Biochemist: A histidine on a target helix sits in the middle of this site, ringed by side chains from a nanobody. The target is an XdhC family protein from a Chloroflexota bacterium.

Its sequence is: MNATSIYNEIQSSLKKGERIAIATVVKTVGAAPCGVGTKMVVRADGTTYGSFSGPNIDGRVAHEALQAIQEGRTYVTHFHMDADQGEAVGSCGATLEVFIEILRPEPRLILARPPPG

The starting nanobody is: QVQLQESGGGLVQPGGSLRLSCIASGRTIDNYKVGWFRQVPGKERTFVSGINPNGGGTYYVNSVKGRFTISRDRAKNTVYLQMNSLKPEDTAVYYCAAYSTRSSEDYWGQGTQVTVSS

This is the structural model for those sequences.
């Protein structure tokens, strides 16, 4: 999925007045199911756009993202994965370092920097 | 090792109530984050509600706020999801999961069916 598609989903959600979270993989260790730069959008209704390629990891990300949305905090966290849980093959495990940021529905021009691009 | 077993699902009319239980055995789950998830056939499993350990917060997706309440009974090693004012769109298999950000330990139950139908 390209960057244009995810921006369209972000804009659609913000136009509906929803606070959303964007989870971005910034580092991987081991046999990760997705690469650096992979993104998920998590909406306040629990629906998502994008995937880290596993229902277990996607669910854990949604929990952290909902926490971020409701608490208004941006942070980095880690997700550890095990082959026994269907997210990594070969049992070496994997770790994703994930940046979770929130975007607010009421646009004010209080941007610290320009959008990526 | 932890085993999770959901119970409390069933058939209920719109507007009705159910309480789901996620009973853990093997070890206490007091120090784990616990989430309830639901899945409709042919669709991906989605987050519904979560509870953090040690008196941490509770979290709900917007579609269930005010209707669902997640809680923890530490003495029974159990997490509950009280579901009130049920709607047909709540129909799904509900799963509980216990997980930690410090390790690869994730545990999932086998699911319990909730059907809201007249």
């Amino acid at each position: 999925m390209n960057a244009t598609s995810i921006y369209n989903e972000i804009q659609s959600s913000l136009k509906k007045g929803e606070r959303i979270a964007i989870a971005t993989v910034v580092k991987t260790v081991g046999a990760a199911p997705c690469g650096v730069g992979t993104k998920m959008v998590v909406r306040a209704d629990g629906t998502t756009y994008g995937s880290f390629s596993g229902p277990n990891i996607d669910g854990r990300v949604a929990h952290e993202a909902l926490q971020a949305i409701q608490e208004g905090r941006t942070y980095v966290t880690h997700f550890h994965m095990d082959a026994d849980q269907g997210e990594a093959v070969g049992s070496c495990g994997a770790t994703l370092e994930v940046f979770i940021e929130i975007l607010r529905p009421e646009p004010r021009l209080i941007l610290a920097r320009p959008p990526p691009g | 090792q932890v085993q999770l077993q959901e119970s409390g699902g069933g058939l209920v009319q719109p507007g009705g109530s159910l309480r789901l239980s996620c009973i853990a055995s093997g070890r206490t789950i007091d120090n784990y984050k616990v989430g309830w998830f639901r899945q409709v056939p042919g669709k991906e499993r989605t987050f519904v509600s979560g509870i953090n350990p040690n008196g941490g917060g509770t979290y709900y997706v917007n579609s269930v706020k005010g209707r669902f309440t997640i809680s923890r009974d530490r003495a029974k090693n159990t997490v509950y999801l009280q579901m009130n004012s049920l709607k047909p769109e709540d129909t799904a298999v509900y799963y509980c999961a216990a997980y930690s950000t410090r390790s690869s330990e994730d545990y999932w139950g086998q699911g319990t069916q909730v059907t809201v139908s007249s």

Numbering runs sequentially along each chain, without an antibody scheme. How do the two meet?

Structural biologist: The structures and binding effects are all computed, and only experiments could confirm them. That histidine is the target's His63, surrounded by the binder's Lys33, Phe47, Asn52 and Tyr99. The same helix presents Arg60, Glu64, Gln67, Gln70 and Glu71, while a target strand carrying His78 and His80 lies near CDR3.

Biochemist: With the starting design as the parent, what happens when CDR2 takes Asn52 to His and Tyr59 to Arg?

Structural biologist: Predicted binding is much weaker. In the parent, Asn52 hydrogen-bonds to the target's His63 and Gln67, while Tyr59 lies against Gln67, Gln70 and Glu71 and hydrogen-bonds to that glutamate. The mutant cannot be placed reliably, so its contacts are unknown, and either swap could be responsible.

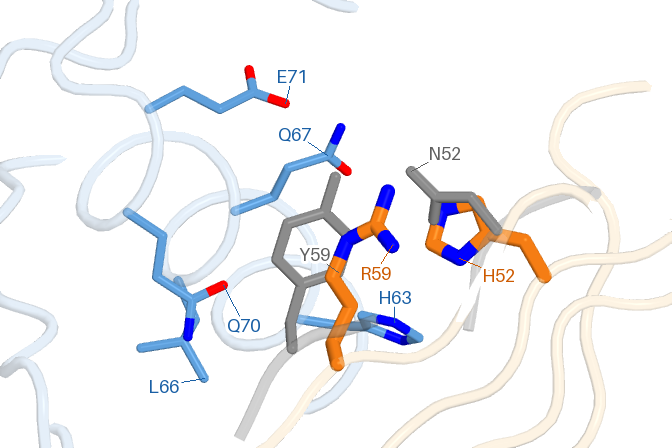
Asn52 to His and Tyr59 to Arg near the target's His63, Gln67 and Glu71, with old side chains gray, new ones orange and target residues blue. Dashes in these pictures mark polar contacts in a single prediction; some don't hold up in repeat predictions, and the text doesn't count them.

Biochemist: What about Asp106 to Asn, in CDR3?

Structural biologist: Predicted affinity is essentially unchanged, and the parent stays. Asp106 forms a salt bridge with the target's Arg60 and a backbone hydrogen bond to Gln85. The neutral amide instead hydrogen-bonds to Arg60 and the backbone of His80. Some contacts shift elsewhere too, but the negative charge appears dispensable.

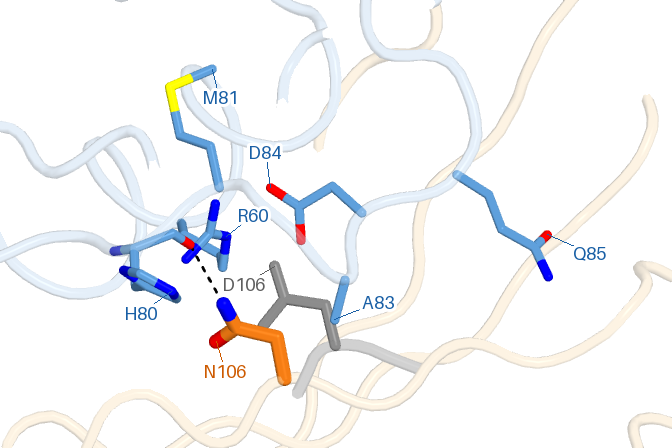
Asp106 to Asn beside the target's Arg60, His80 and Gln85.

Biochemist: Suppose Lys33 to Trp in CDR1 comes with Tyr99 to Leu and Thr101 to Val in CDR3.

Structural biologist: That combination is expected to hurt badly. Lys33 normally rests against the target's His63, pairs with Glu64 and hydrogen-bonds to Gln67. Tyr99 contacts Arg60 and His63, whereas Thr101 only grazes the target. No dependable complex emerges. Hydrophobic replacements may suit this polar surface poorly, though their effects cannot be separated here.

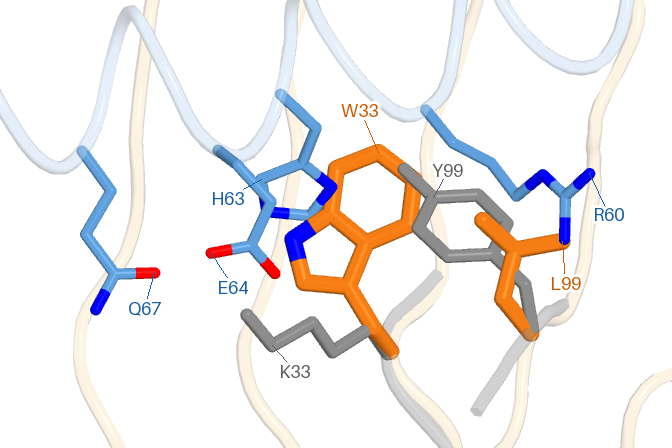
Lys33 to Trp and Tyr99 to Leu, overlaid on the parent's pose near the target's Arg60, His63, Glu64 and Gln67.

Biochemist: How does Tyr59 to Leu fare alone?

Structural biologist: It is far inferior by the score. Leucine settles against the target's His63, Leu66 and Gln67, giving up the tyrosine's contacts with Gln70 and Glu71, hydrogen bond included. The new contacts look reasonable for a hydrophobic side chain, so the size of the drop is not fully explained.

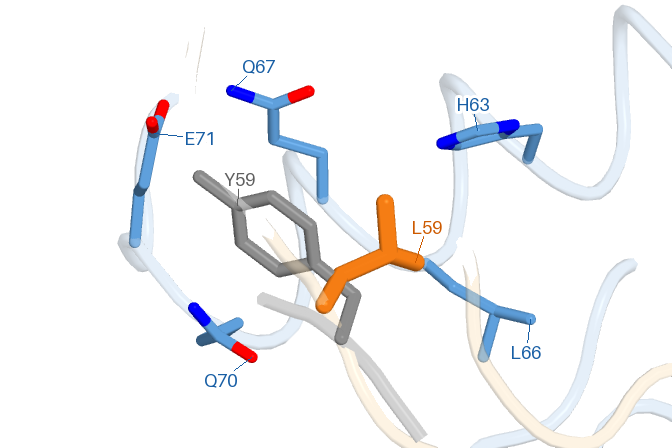
Tyr59 to Leu among the target's His63, Leu66, Gln67, Gln70 and Glu71.

Biochemist: And Tyr99 to Leu by itself?

Structural biologist: Predicted affinity decreases sharply. The tyrosine lies against the target's Arg60 and His63 and hydrogen-bonds to the histidine. Leucine has neither a flat ring nor a hydroxyl, which may be why the docking becomes uncertain. This swap is enough for a large predicted loss without its earlier companions.

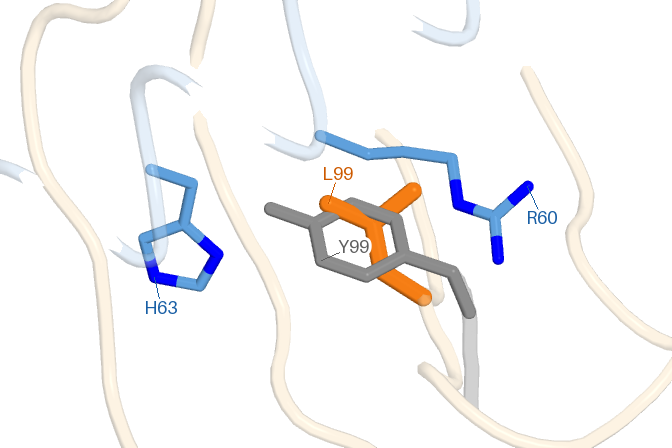
Tyr99 to Leu next to the target's Arg60 and His63.

Biochemist: Does Tyr99 to Lys behave differently?

Structural biologist: It too is computed to be strongly unfavorable, with no trustworthy placement. Lysine can donate hydrogen bonds, but it lacks the ring and would bring a positive charge near the target's Arg60. The missing ring is something it shares with leucine.

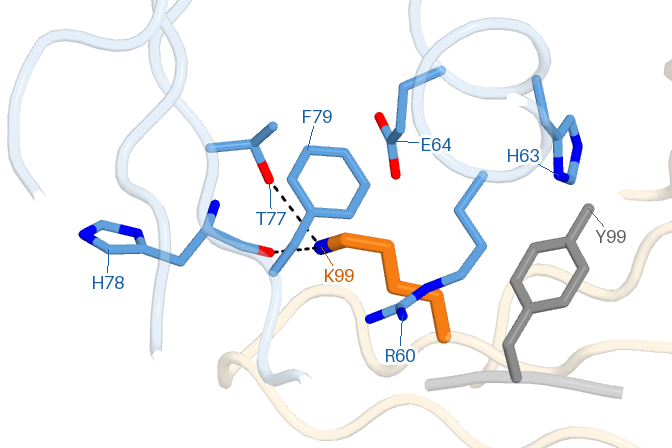
Tyr99 to Lys with the target's Arg60, His63, Glu64 and His78.

Biochemist: What comes of combining Gly57 to Ser and Tyr59 to Val in CDR2 with Asp106 to Asn?

Structural biologist: Predicted binding is stronger, and this mutant becomes the parent. Ser57 brushes the target's Gln67 and Glu71, where glycine had no lasting contact. Val59 nestles against His63, Leu66 and Gln67, and Asn106 trades the salt bridge for a hydrogen bond to Arg60. The backbone of the binder's Thr58 gains a hydrogen bond to Gln70, while its Ser104 loosens from His80.

Valine touches the same residues as leucine did, so those contacts alone cannot explain the difference. Its smaller size might let CDR2 sit closer, but Ser57 could matter too, and no single swap can be credited.

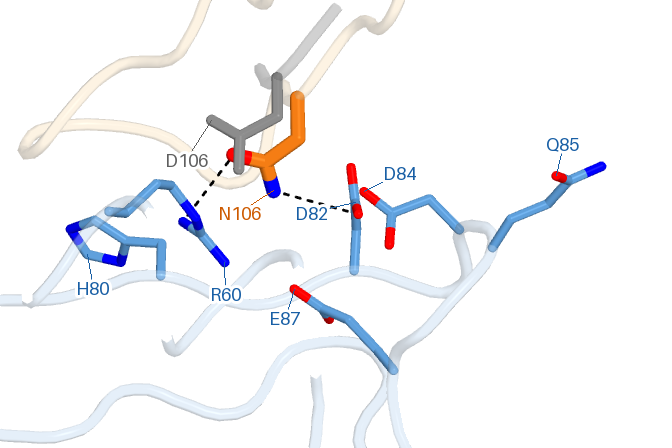
Asp106 to Asn near the target's Arg60, His80, Asp82 and Gln85.

Biochemist: From that parent, what do Gly50 to Glu and Ser57 to Thr do in CDR2?

Structural biologist: Together they are expected to hurt a great deal. Gly50 lies just within reach of the target's His63, and Ser57 skims Gln67 and Glu71. The mutant has no reliable docked arrangement. A glutamate may not fit where glycine leaves room for the histidine, although threonine could also contribute.

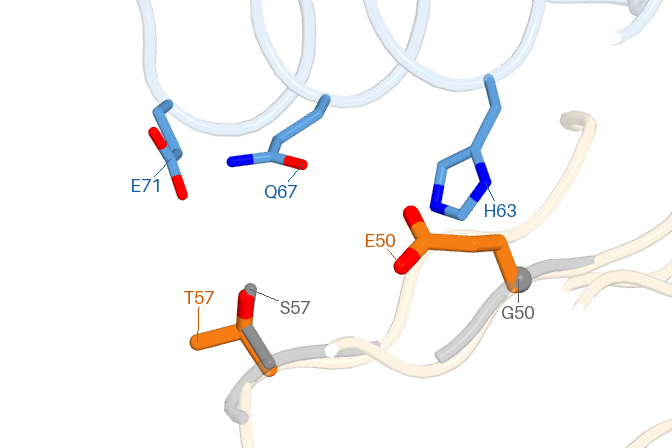
Gly50 to Glu and Ser57 to Thr, overlaid on the parent's pose by the target's His63, Gln67 and Glu71.

Biochemist: How about Tyr99 to Gln, Ser104 to Tyr and Glu105 to Tyr, all in CDR3?

Structural biologist: Predicted binding is far weaker, and the pose is unresolved. In the parent, Ser104 lightly touches the target's His80, Met81 and Asp82, and Glu105 has no stable partner. Losing the Tyr99 ring from Arg60 and His63 is a plausible cause, given the single swaps there, but the added tyrosines may also interfere.

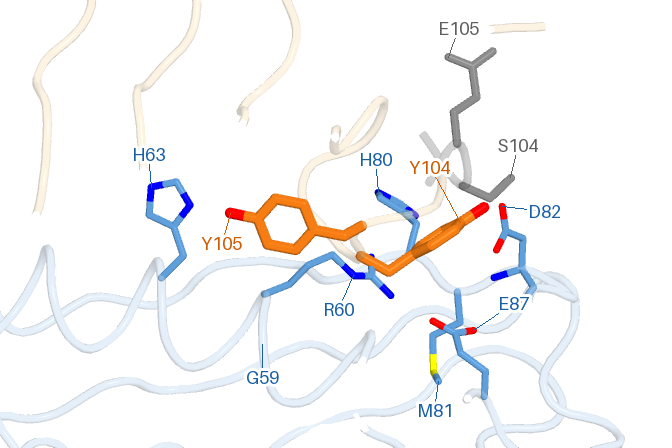
Ser104 to Tyr and Glu105 to Tyr, overlaid on the parent's pose near the target's Arg60, His80, Met81 and Asp82.

Biochemist: What is the effect of Lys33 to Gly?

Structural biologist: Predicted affinity decreases steeply. Glycine removes both the chain that lies against the target's His63 and the charge that pairs with Glu64, and no convincing complex is found. The lysine looks like an anchor, though glycine might also make the binder's backbone too flexible.

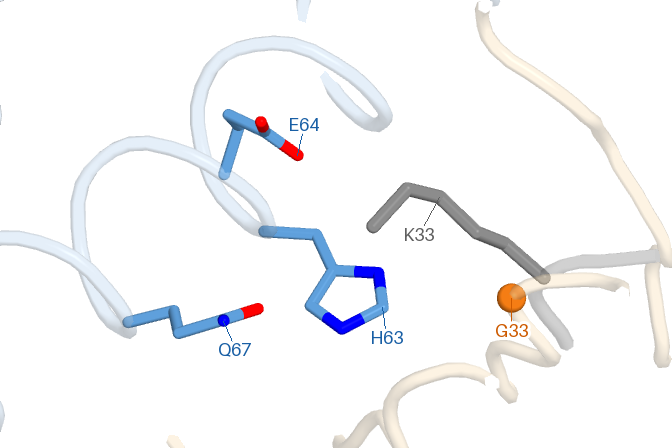
Lys33 to Gly opposite the target's His63, Glu64 and Gln67.

Biochemist: And Thr101 to Gln?

Structural biologist: It is about level by the score, so it is not kept. Glutamine preserves the threonine's backbone hydrogen bond to the target's His80 and adds a hydrogen bond to Thr77, while the binder's Ser104 closes on His80. An exposed hydrogen bond may simply replace one with water and gain little.

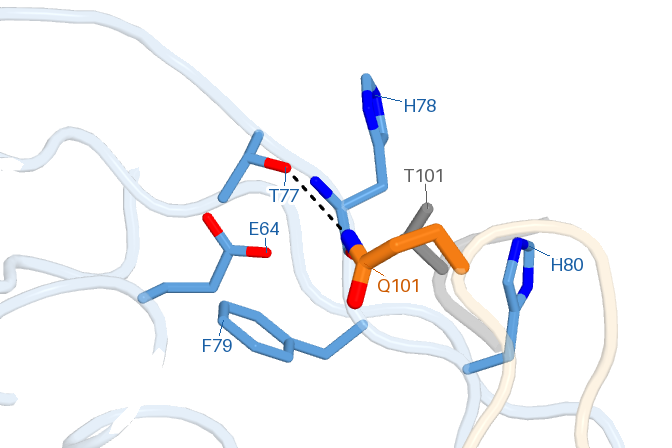
Thr101 to Gln alongside the target's Thr77, His78 and His80.

Biochemist: What if Thr101 to Ser is paired with Ser103 to Phe?

Structural biologist: The pair is computed to be favorable and goes into the parent. Ser101 rests against the target's His78, in place of the threonine's backbone bond to His80. Phe103 has no persistent contact, where serine had grazed His80. Elsewhere, the binder's Phe47 gains contact with Gly59 and its Ser104 with His80, while its Asn62 lets go of Ala44. CDR3 may be settling differently, but which swap drives that is unclear.

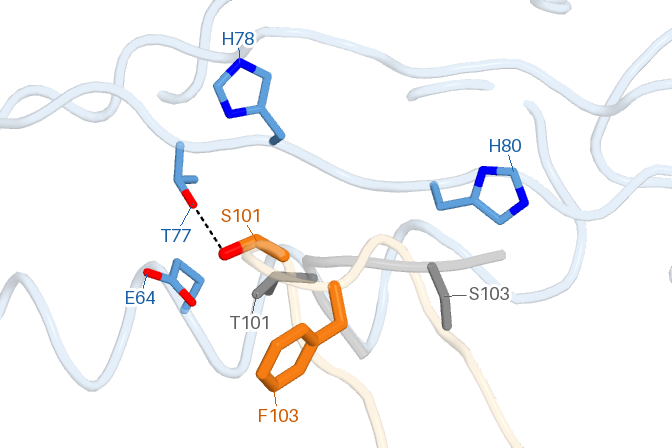
Thr101 to Ser and Ser103 to Phe near the target's Thr77, His78 and His80.

Biochemist: Further along CDR3, what about Ser104 to Gly with Asn106 to Arg?

Structural biologist: This mutant is greatly inferior by the score. In the current parent, Asn106 hydrogen-bonds to the target's Arg60, Asp82 and the His80 backbone. Arginine loses those bonds and lies against Glu87 and Arg60, putting two positive charges together. Gly104 keeps only a faint touch on His80, and the binder's Ser101 leaves His78. Repulsion is a reasonable suspect, though the glycine confounds it.

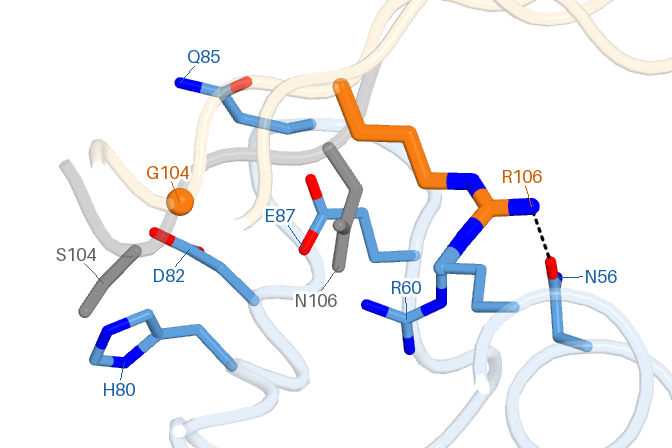
Ser104 to Gly and Asn106 to Arg around the target's Arg60, His80, Asp82 and Glu87.

Biochemist: What does Glu105 to Thr do?

Structural biologist: Predicted affinity increases, and the swap is carried forward. Neither side chain holds a contact with the target, so direct interactions do not explain it. The binder's Ser101 gains a backbone hydrogen bond to His80 as Ser104 eases away from that residue. Threonine might act through loop shape, or by removing a charge from a loop near the target's acidic Asp82.

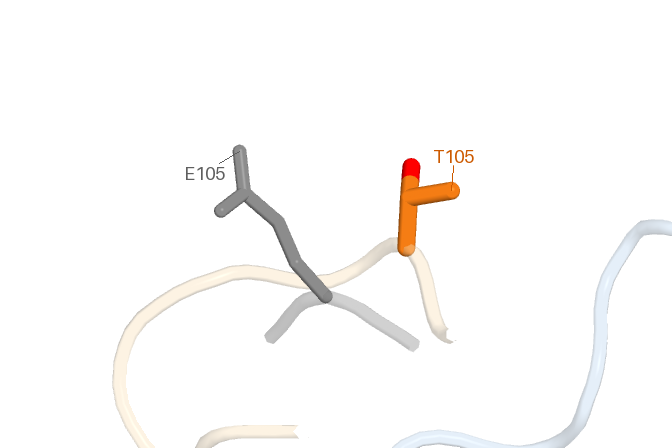
Glu105 to Thr, with no target residue close enough to be drawn.

Biochemist: How does Asn106 to His compare with that parent?

Structural biologist: Predicted binding is considerably weaker. Histidine leans on the target's Arg60 but loses the asparagine's hydrogen bond to the His80 backbone. The binder's Ser101 also comes off His78, its Asn52 loses the bond to His63, and its Asn62 shifts from Asp45 to Ala44. Since both aspartate and asparagine are tolerated, the larger ring may be nudging the whole interface out of position.

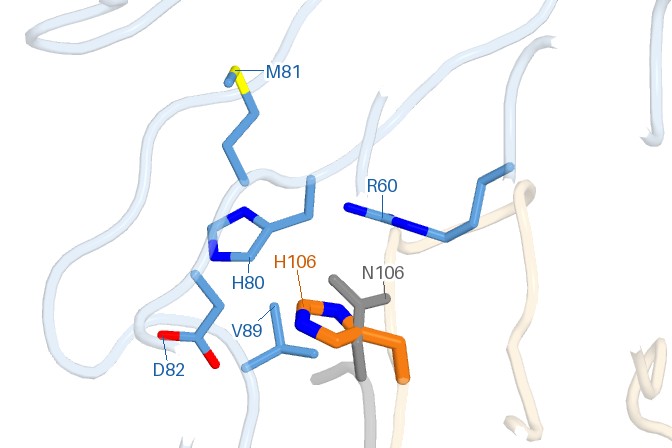
Asn106 to His beside the target's Arg60, His80 and Asp82.

Biochemist: And Ser104 to Thr?

Structural biologist: Predicted affinity hardly moves, and serine stays. Threonine, with its extra methyl group, sits more firmly against the target's His80. That contact has come and gone across the mutants without tracking the outcome, so it seems to matter little.

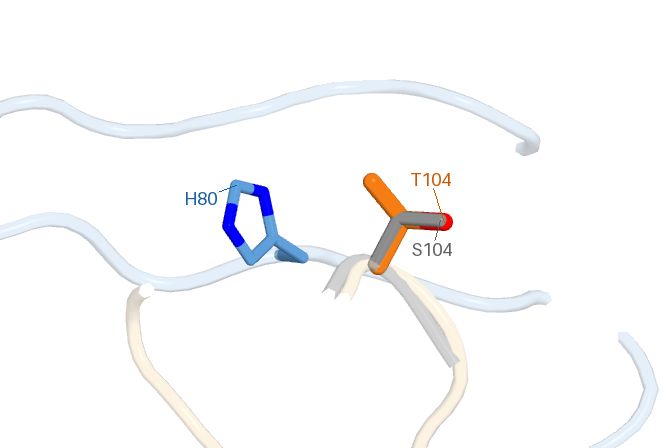
Ser104 to Thr next to the target's His80.

Biochemist: What happens with Ile51 to Val in CDR2 and Tyr99 to Arg?

Structural biologist: They are computed to be very unfavorable, leaving no credible pose. Ile51 only skirts the target's His63, whereas Tyr99 presses against both Arg60 and His63. Arginine would remove the aromatic ring and bring like charges together. That fits the other replacements of Tyr99, although the valine's part is not isolated.

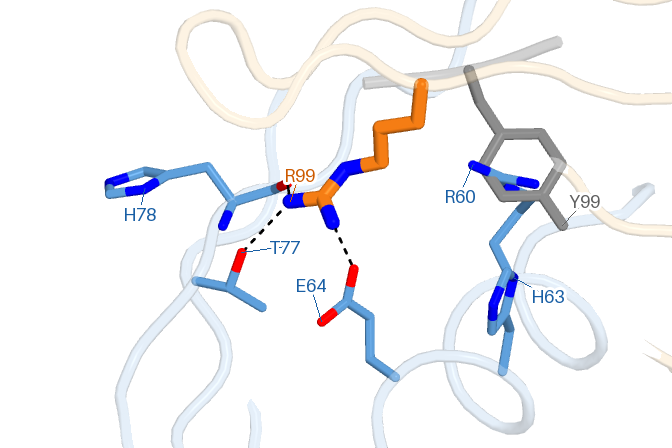
Tyr99 to Arg among the target's Arg60, His63, Glu64 and His78.

Biochemist: Which design comes out best overall?

Structural biologist: The one carrying Gly57 to Ser, Tyr59 to Val, Thr101 to Ser, Ser103 to Phe, Glu105 to Thr and Asp106 to Asn. Its predicted binding is much stronger than the starting design's, and its interface is modelled with confidence.

Its sequence is: QVQLQESGGGLVQPGGSLRLSCIASGRTIDNYKVGWFRQVPGKERTFVSGINPNGGSTVYVNSVKGRFTISRDRAKNTVYLQMNSLKPEDTAVYYCAAYSSRFSTNYWGQGTQVTVSS

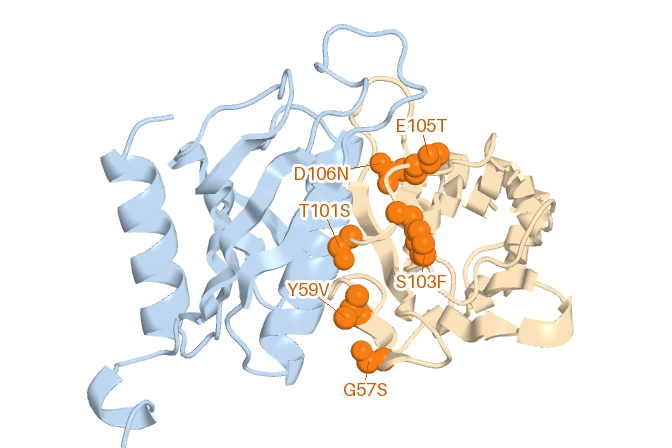
The whole final complex, with the target pale blue, the binder pale orange and side chains that differ from the start as orange spheres.

Biochemist: So what does this target want from a binder?

Structural biologist: The predictions favor a close fit around the target's His63. On the binder, that means tyrosine at 99 against Arg60 and His63, and lysine at 33 to pair with Glu64. Asn52 supplies hydrogen bonds to His63 and Gln67, and Phe47 covers Gly59, Ala62, His63 and Leu66, though neither is tested alone. The framework's Arg45 and Trp108 meet the target's Asn56.

At binder position 106, the predictions favor a compact polar side chain such as asparagine, which reaches the His80 backbone. Valine at 59 is favored in company with Ser57 and Asn106, and serine at 101, against His78, in company with Phe103. Threonine is preferred to glutamate at 105, despite making no steady contact.

They argue against replacing Tyr99, stripping away Lys33, or putting leucine at 59 or histidine at 106. With less certainty, they also disfavor crowding Gly50 and placing positive charge near the target's Arg60.